Q: The starting design is a nanobody against a DUF4180 domain-containing protein from a Pseudomonadota bacterium.

The target sequence is: MIVYSLNGERVAEIVAQGAPLDSDRDVSELIAEARGSNAQWVVIPAERLSKDFFRLAATAGGFIEKFVRHKLRLAILGDVEAPAALSEKSVVFLRDSNELYARLGSVK

The nanobody sequence is: QVQLVESGGGLVQPGGRLRLSCAASGFTSPYYLMQWYRQSPGTERELVAAIFVGYSGTDYGDSVKGRFTISRDNAKTTVYLEMNSLKPEDTATYYCSAIVDSREYWGRGTQVTVSS

This is the structural model for those sequences.
């Protein structure tokens, strides 16, 4: 995981290389590492998720809820299919690094 | 293949100036984070400056604020570190680092020595 600060927020960006994040253990280990780095944001590249990951709302909801429970803001970077029912407050979908830096780098 | 090549290091007297360059090649995205880190013997690597390319933003370590400036060449994938009012405490190996498409890359470093 790559950790940096952007506009006073610590960001944990997950490396694109690796196995799909598809188990409760994978997510729990990722959350523990992000919290150990004092991150407020976790950024997951779409390459680390299956293409259909967010189409199954029950699976996606459980995944997102773990981040919410640990007070981590979640962003997905890249091209994924997301159900329309997902709350923008719970997860942010960003097309590329330009959108990531603009969203997190805005002065507000 | 991504490559980062630092240049511009050297020996300088206290109060002097240097300009470091990081020439990057092989990037597949026009959007990236470039950083300068430094490390002295017996210390941990410390962030010096960062530039977010795409959405214009910069950041600096507390010890260099007001003395160092990070910038880029709009026509090239080249990032600069202007170092002014150099102190002996700025003596270190300076490393360029880049984050592109959720991958991290490092240069080999360039030595800066500030000594009387």
């Amino acid at each position: 995981m790559i950790v940096y600060s952007l506009n006073g927020e610590r960001v944990a960006e997950i490396v694109a290389q690796g196995a799909p994040l598809d188990s409760d253990r994978d997510v729990s280990e990722l959350i523990a590492e992000a919290r150990g780095s004092n991150a407020q944001w976790v950024v997951i590249p779409a390459e680390r998720l299956s293409k259909d990951f967010f189409r199954l709302a029950a699976t996606a909801g459980g995944f997102i809820e773990k981040f919410v429970r640990h007070k981590l803001r979640l962003a997905i970077l890249g091209d994924v299919e997301a159900p329309a029912a997902l709350s923008e407050k719970s997860v942010v979908f960003l097309r590329d690094s330009n959108e990531l830096y603009a969203r997190l780098g805005s002065v507000k | 293949q991504v490559q980062l090549v630092e240049s511009g290091g050297g020996l300088v007297q206290p109060g002097g100036r240097l300009r470091l360059s990081c020439a990057a090649s092989g990037f597949t995205s026009p959007y990236y984070l470039m950083q300068w880190y430094r490390q002295s013997p017996g210390t941990e690597r410390e962030l010096v400056a960062a530039i977010f390319v795409g959405y214009s933003g910069t950041d600096y370590g507390d010890s260099v604020k007001g003395r160092f400036t990070i910038s880029r060449d709009n026509a090239k994938t080249t990032v600069y570190l202007e170092m002014n009012s150099l102190k002996p405490e700025d003596t270190a190996t300076y490393y360029c680092s880049a984050i592109v498409d959720s991958r991290e890359y490092w240069g080999r470093g360039t030595q800066v020595t500030v000594s009387s």

How does this binder sit?

A: Its CDR1 lays Y31 against target D96, S97 and N98, and L33 against target Y4. In CDR2, F52 and Y55 meet target Y101. CDR3 rests I99 and E104 on target I2, while S102 and R103 make polar contacts with target E13 and E47. Numbering is sequential along each chain, with no antibody scheme. All structures and outcomes here are computed predictions, not measurements.

Q: With that as the baseline, what does the binder step Y31->N + R103->Q do?

A: Y31 lies against target D96 through N98, and R103 touches target Q17 and forms a salt bridge with E47. The variant scores far below the baseline and has no reliable pose. Losing the ring, the positive charge or both may be responsible.

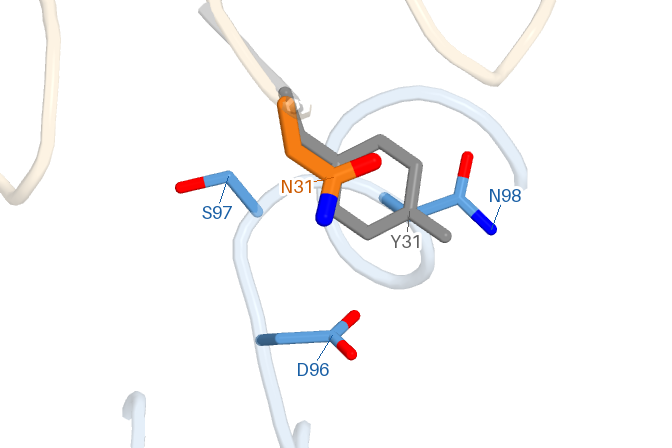
Binder Y31->N beside target D96, S97 and N98, with the old side chain gray, the new one orange and the target's residues blue. The close-ups each come from a single predicted structure, whose polar contacts are dashed; only those that persist from model to model count as bonds in the text.

Q: What about L33->F + D101->N?

A: L33 rests on target Y4 and has a backbone hydrogen bond to target Y101, while binder D101 only grazes target A16. This pair scores far below the baseline, with its placement uncertain. Phenylalanine might crowd Y4, but neither mutation is tested alone.

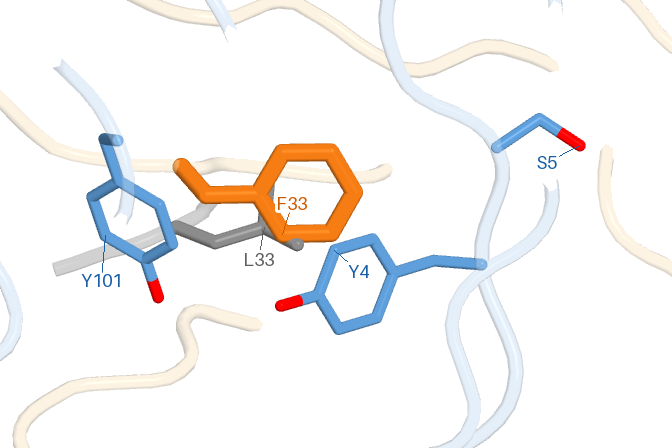
Binder L33->F beside target Y4, S5 and Y101.

Q: And Y31->F + S102->P?

A: Y31 covers target D96 through N98. S102 nestles among target E13, A16 and P45, hydrogen bonding to E13 and, backbone to backbone, to A16. The result scores far below the baseline, and no dependable pose emerges. Proline lacks both a hydroxyl and a backbone NH, which could disrupt that bonding.

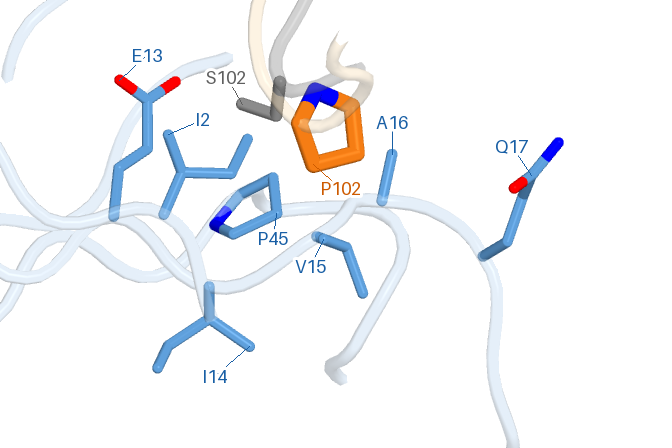
Binder S102->P, laid onto the baseline pose, near target E13, A16 and P45.

Q: How does Y31->N + G54->A fare?

A: Both positions face target N98, Y31 closely and G54 marginally. The step scores below the baseline. Its pose is too uncertain to show whether the missing ring or the added methyl matters.

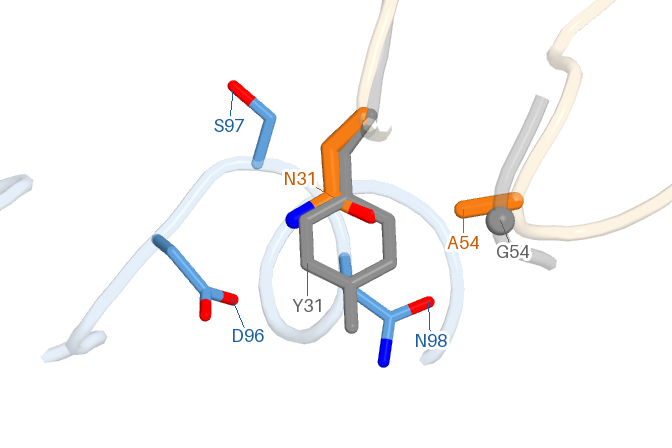
Binder Y31->N + G54->A near target D96, S97 and N98.

Q: What happens with Y31->N + V53->L + S102->V?

A: Y31 meets target D96 through N98, V53 brushes target Y101, and S102 bonds to target E13 and A16. Together the mutations score far below the baseline, without a convincing pose. One possible cause is that valine cannot replace serine's side-chain hydrogen bond.

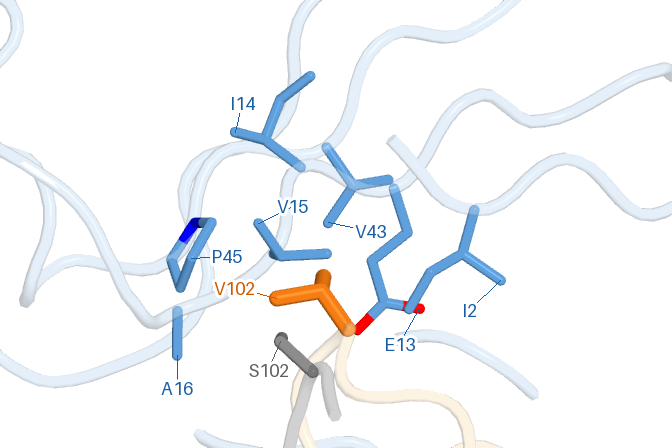
Binder S102->V, laid onto the baseline pose, near target E13, A16 and P45.

Q: And Q35->M + Y55->H?

A: Q35 skims target Y4, and Y55 leans on target Y101, A102 and G105. This variant scores below the baseline. M35 stays marginal, while H55 keeps target Y101 and A102 but loses G105, suggesting that the smaller ring covers this surface less well.

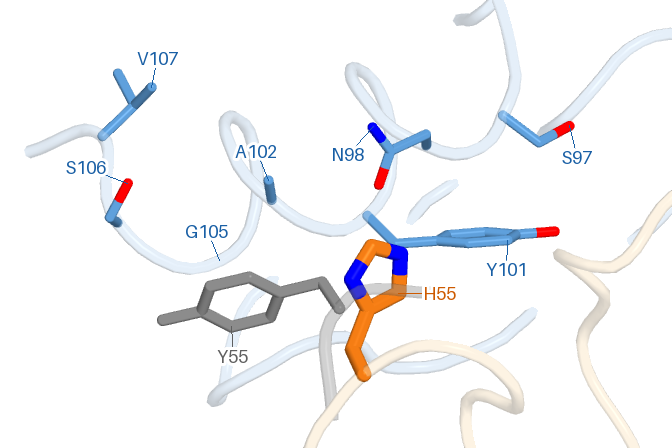
Binder Y55->H near target Y101, A102 and G105.

Q: What comes of Y31->Q + Y32->R?

A: Y31 sits along target D96 through N98, and Y32 hardly reaches target Y101. The pair scores below the baseline. R32 gains a salt bridge to target E13, packing against S97 and Y101, and a backbone hydrogen bond to Y101. Binder Y55 also reaches target L6. However, Q31 has no lasting contact, and binder Y55, I99 and S102 lose packing against target A102, Y4 and E13, respectively. The losses apparently outweigh the gains.

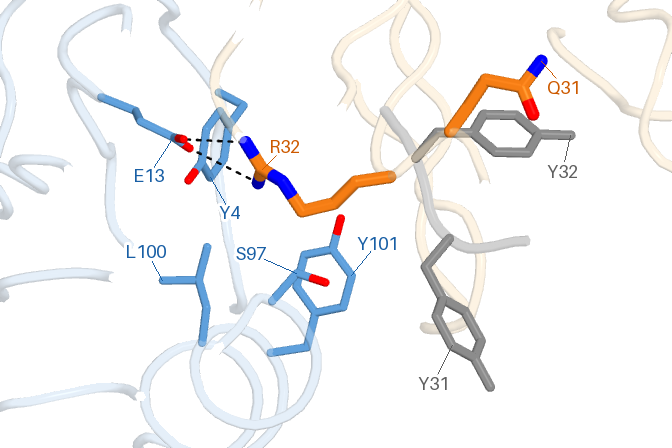
Binder Y31->Q + Y32->R near target E13, S97 and Y101, with the old binder laid onto the new pose.

Q: How about Y31->F + D59->Y?

A: Y31 contacts target D96 through N98, whereas D59 just grazes target S5. The step scores far below the baseline. With no trustworthy pose, the effects of removing a hydroxyl and replacing an acid with a bulky ring cannot be separated.

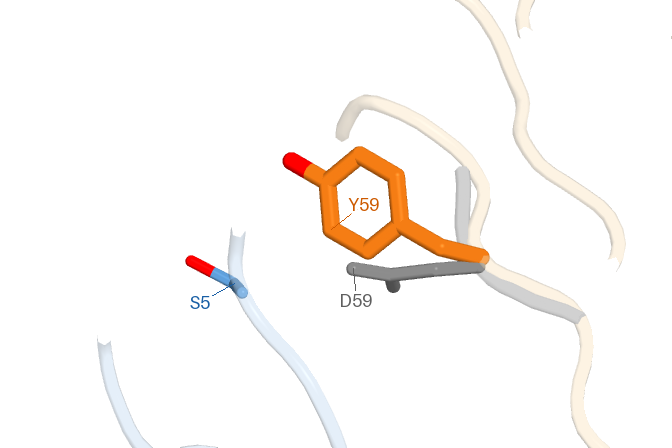
Binder D59->Y, laid onto the baseline pose, beside target S5.

Q: What does Y32->F + Y55->W + S102->F do?

A: Y32 brushes target Y101, Y55 presses against it, and S102 bonds to target E13 and A16. This combination scores far below the baseline and cannot be placed reliably. Phenylalanine may be too big for serine's niche, though the other mutations could contribute.

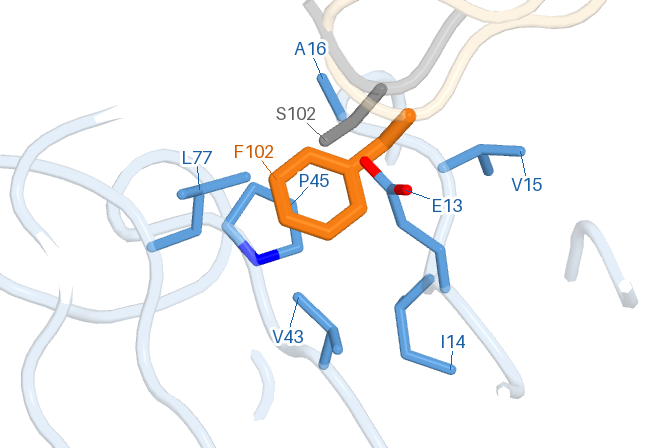
Binder S102->F, laid onto the baseline pose, near target E13, A16 and P45.

Q: And F52->S + D101->S + R103->K?

A: F52 lies against target Y4, L6 and Y101, binder D101 skims target A16, and R103 pairs with target E47. The variant scores far below the baseline, its pose unresolved. Lysine preserves the charge, so losing F52's hydrophobic ring is a plausible, unproven cause.

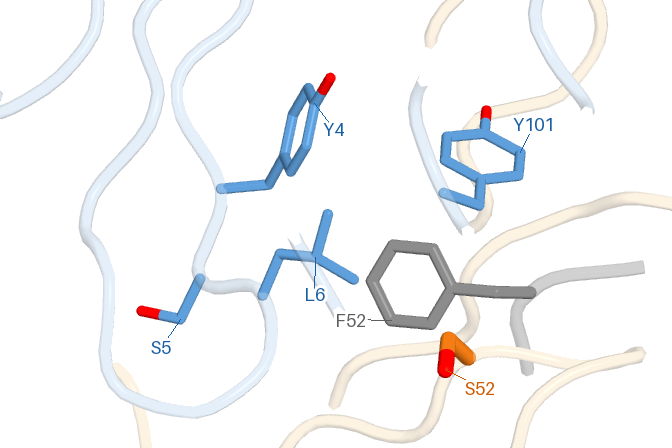
Binder F52->S near target Y4, L6 and Y101.

Q: Where does Y31->K + L33->G land?

A: Y31 touches target D96 through N98, and L33 touches target Y4 and Y101. Replacing them scores far below the baseline, with no clear placement. A flexible lysine and a glycine probably strip away much of CDR1's packing.

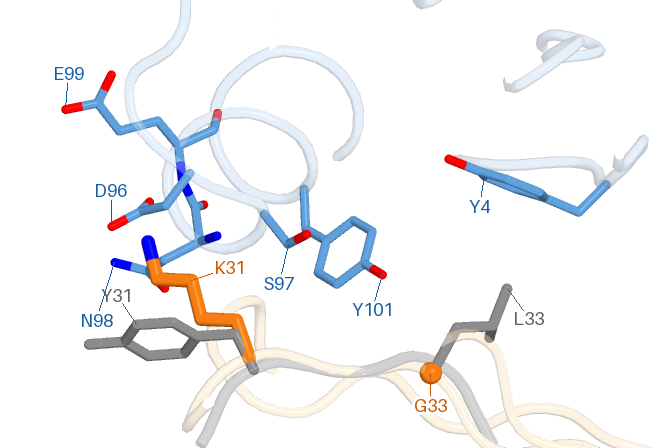
Binder Y31->K + L33->G, laid onto the baseline pose, near target Y4, N98 and Y101.

Q: What about S102->R + E104->Y?

A: S102 fits among target E13, A16 and P45, and E104 rests on target I2. The pair scores far below the baseline and yields no credible pose. Arginine could complement the nearby acids in charge, but may simply not fit.

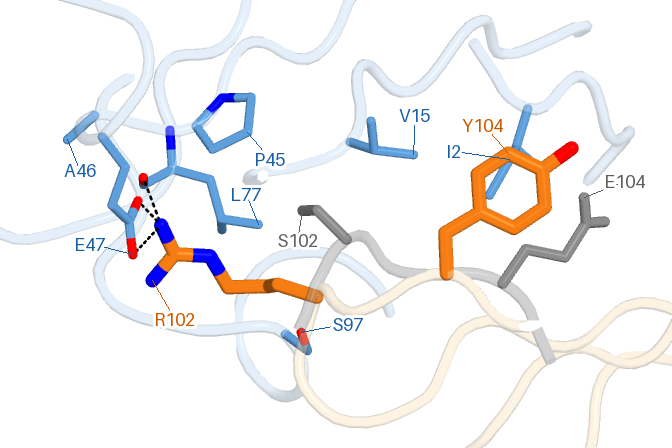
Binder S102->R + E104->Y near target I2, P45 and E47.

Q: And D101->N + E104->Q?

A: Binder D101 hardly reaches target A16, and E104 lies against target I2. This step scores far above the baseline and replaces it. N101 now meets target D96 and hydrogen bonds with S97 through both backbone and side chain, while Q104 stays on target I2. Binder S102 adds a backbone hydrogen bond to target E13, and Y55 trades target A102 for L6. Binder Y31 and I99 lose packing against target S97 and Y4, respectively.

Swapping acids for neutral amides plausibly eases repulsion from target D96 and E13. D101->N also appears in the low-scoring step with L33->F, so its company seems to matter, and the credit belongs to the pair.

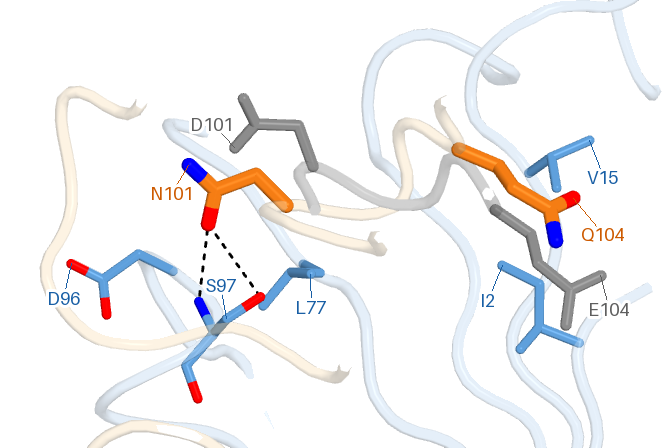
Binder D101->N + E104->Q near target I2, D96 and S97.

Q: From there, what does G54->V + Y55->G do?

A: G54 has no stable contact, while Y55 touches target L6, Y101 and G105 and hydrogen bonds to G105's backbone. The variant scores far below the new baseline. V54 packs and bonds with target Y101, and binder D59 bonds to target S5, but G55 retains almost nothing. Binder L33 and N101 also lose contacts. The additions seem unable to replace the tyrosine.

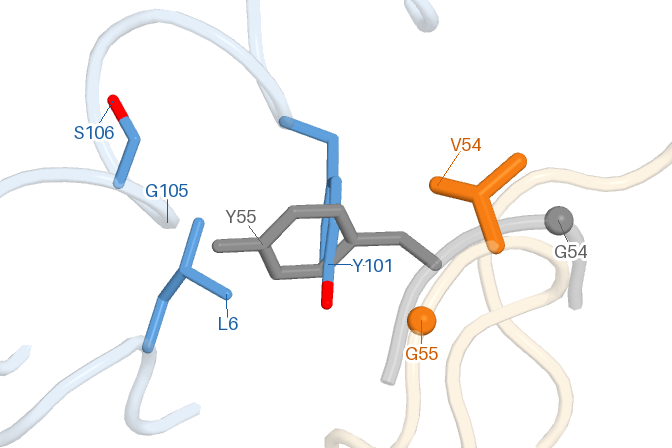
Binder G54->V + Y55->G near target L6, Y101 and G105.

Q: And Y31->F + Y55->G?

A: Y31 now rests on target N98, and Y55 spans target L6, Y101 and G105. This too scores far below the baseline. F31 keeps its contact, but G55 holds none, binder L33 loses its bond to target Y101, and binder N101 leaves target D96. Y55->G is common to this step and the previous one, making it the likelier cause.

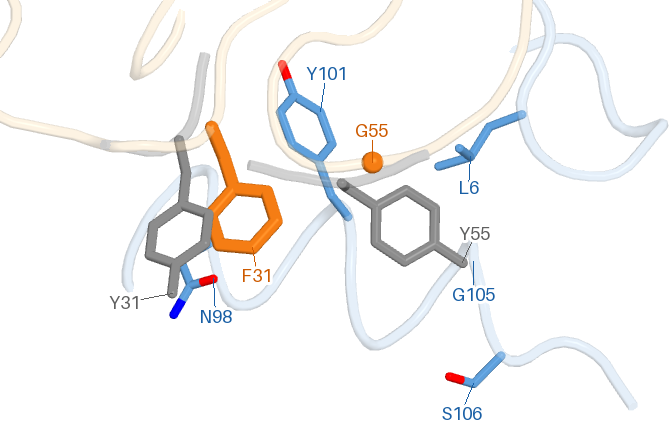
Binder Y31->F + Y55->G near target L6, N98, Y101 and G105.

Q: How does V53->I + I99->V fare?

A: V53 has no persistent contact, and I99 sits on target I2. The pair scores above the baseline and is carried forward. I53 stays off the target, and V99 keeps I2. Binder Y55 regains target A102 but loses L6 and its bond to G105. Binder S102 gains packing against target A16, while L33 loses its bond to target Y101. These mixed shifts do not clearly explain the gain.

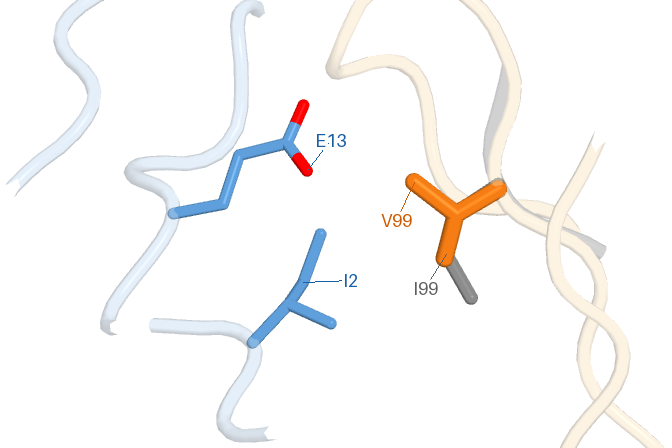
Binder I99->V near target I2 and E13.

Q: What about M34->V + G54->V + V100->L?

A: M34 and G54 make no steady contact, and V100 only brushes target S97. Scoring above the baseline, this variant takes its place. The contacts are essentially unchanged, so they offer no explanation, though an effect on loop shape is possible.

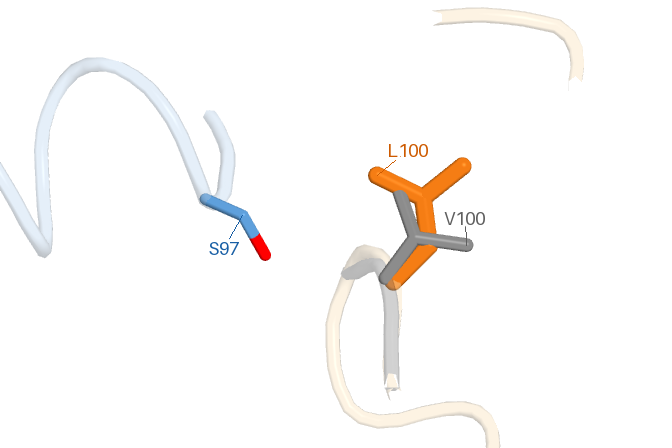
Binder V100->L beside target S97.

Q: And D59->N + S102->I?

A: D59 skims target S5, while S102 bonds to target E13 and A16 and touches P45. The step scores far below the baseline, with no reliable pose. As with the other replacements of S102, added bulk and a lost hydroxyl are plausible causes.

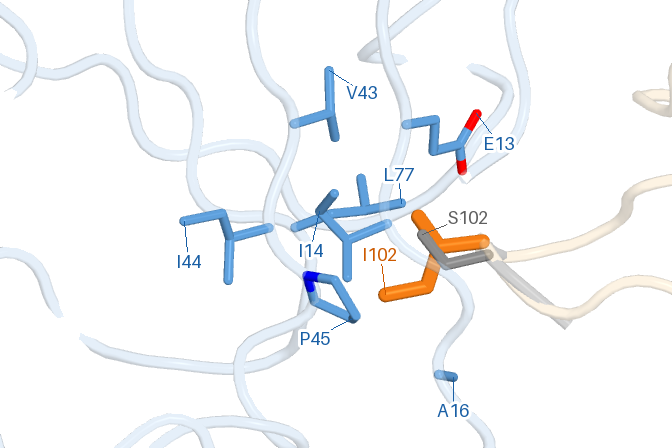
Binder S102->I, laid onto the baseline pose, near target E13, A16 and P45.

Q: What does D59->H + R103->Y do?

A: D59 grazes target S5, and R103 lies against target Q17 while pairing with E47. The result scores far below the baseline. H59 meets target Y101 and G105 and bonds to Y101's backbone, but Y103 has no lasting contact, and binder Q35 loses a hydrogen bond to the backbone of target V3. The missing salt bridge is a likely contributor.

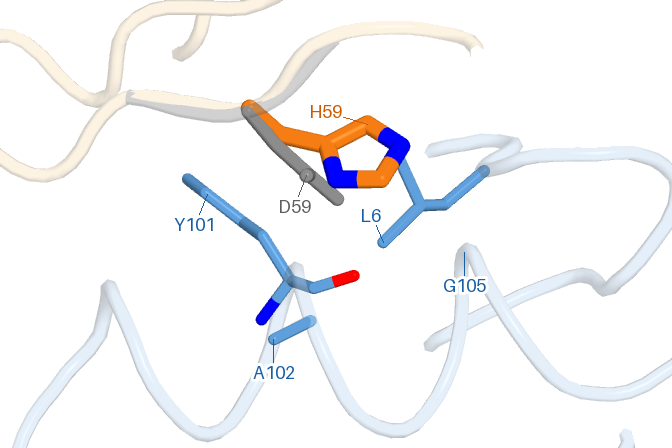
Binder D59->H near target Y101 and G105, with the old binder laid onto the new pose.

Q: Which design is best overall?

A: The one carrying M34->V + V53->I + G54->V + I99->V + V100->L + D101->N + E104->Q. It scores far above the start, and its interface is predicted with confidence.

Its sequence is: QVQLVESGGGLVQPGGRLRLSCAASGFTSPYYLVQWYRQSPGTERELVAAIFIVYSGTDYGDSVKGRFTISRDNAKTTVYLEMNSLKPEDTATYYCSAVLNSRQYWGRGTQVTVSS

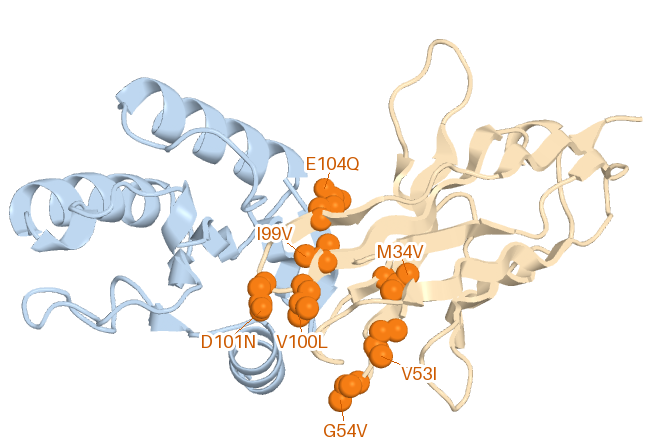
The whole final complex, with the target pale blue, the binder pale orange and side chains that differ from the start as orange spheres.

Q: What does this target want from a binder?

A: The predictions favor aromatic packing from CDR2, with F52 against target Y4, L6 and Y101, and Y55 against target Y101 and A102 while hydrogen bonding to N98. In CDR1, the best design keeps Y31 on target N98, L33 on target Y4 and Q35 bonded to the backbone of target V3.

In CDR3, they favor a compact hydrophobic V99 on target I2 and neutral amides in place of acids: N101 bonds to target S97, and Q104 lies on target I2 and V15 with a backbone bond to Q17. Between them belong the small, polar S102, bonded to target E13 and A16, and the positive R103, paired with target E47.

They disfavor enlarging binder S102, replacing R103, removing the rings at binder positions 31, 52 and 55, or keeping both acids at 101 and 104. Since every step combines mutations, each of these preferences is an inference, and any gain in affinity is only predicted.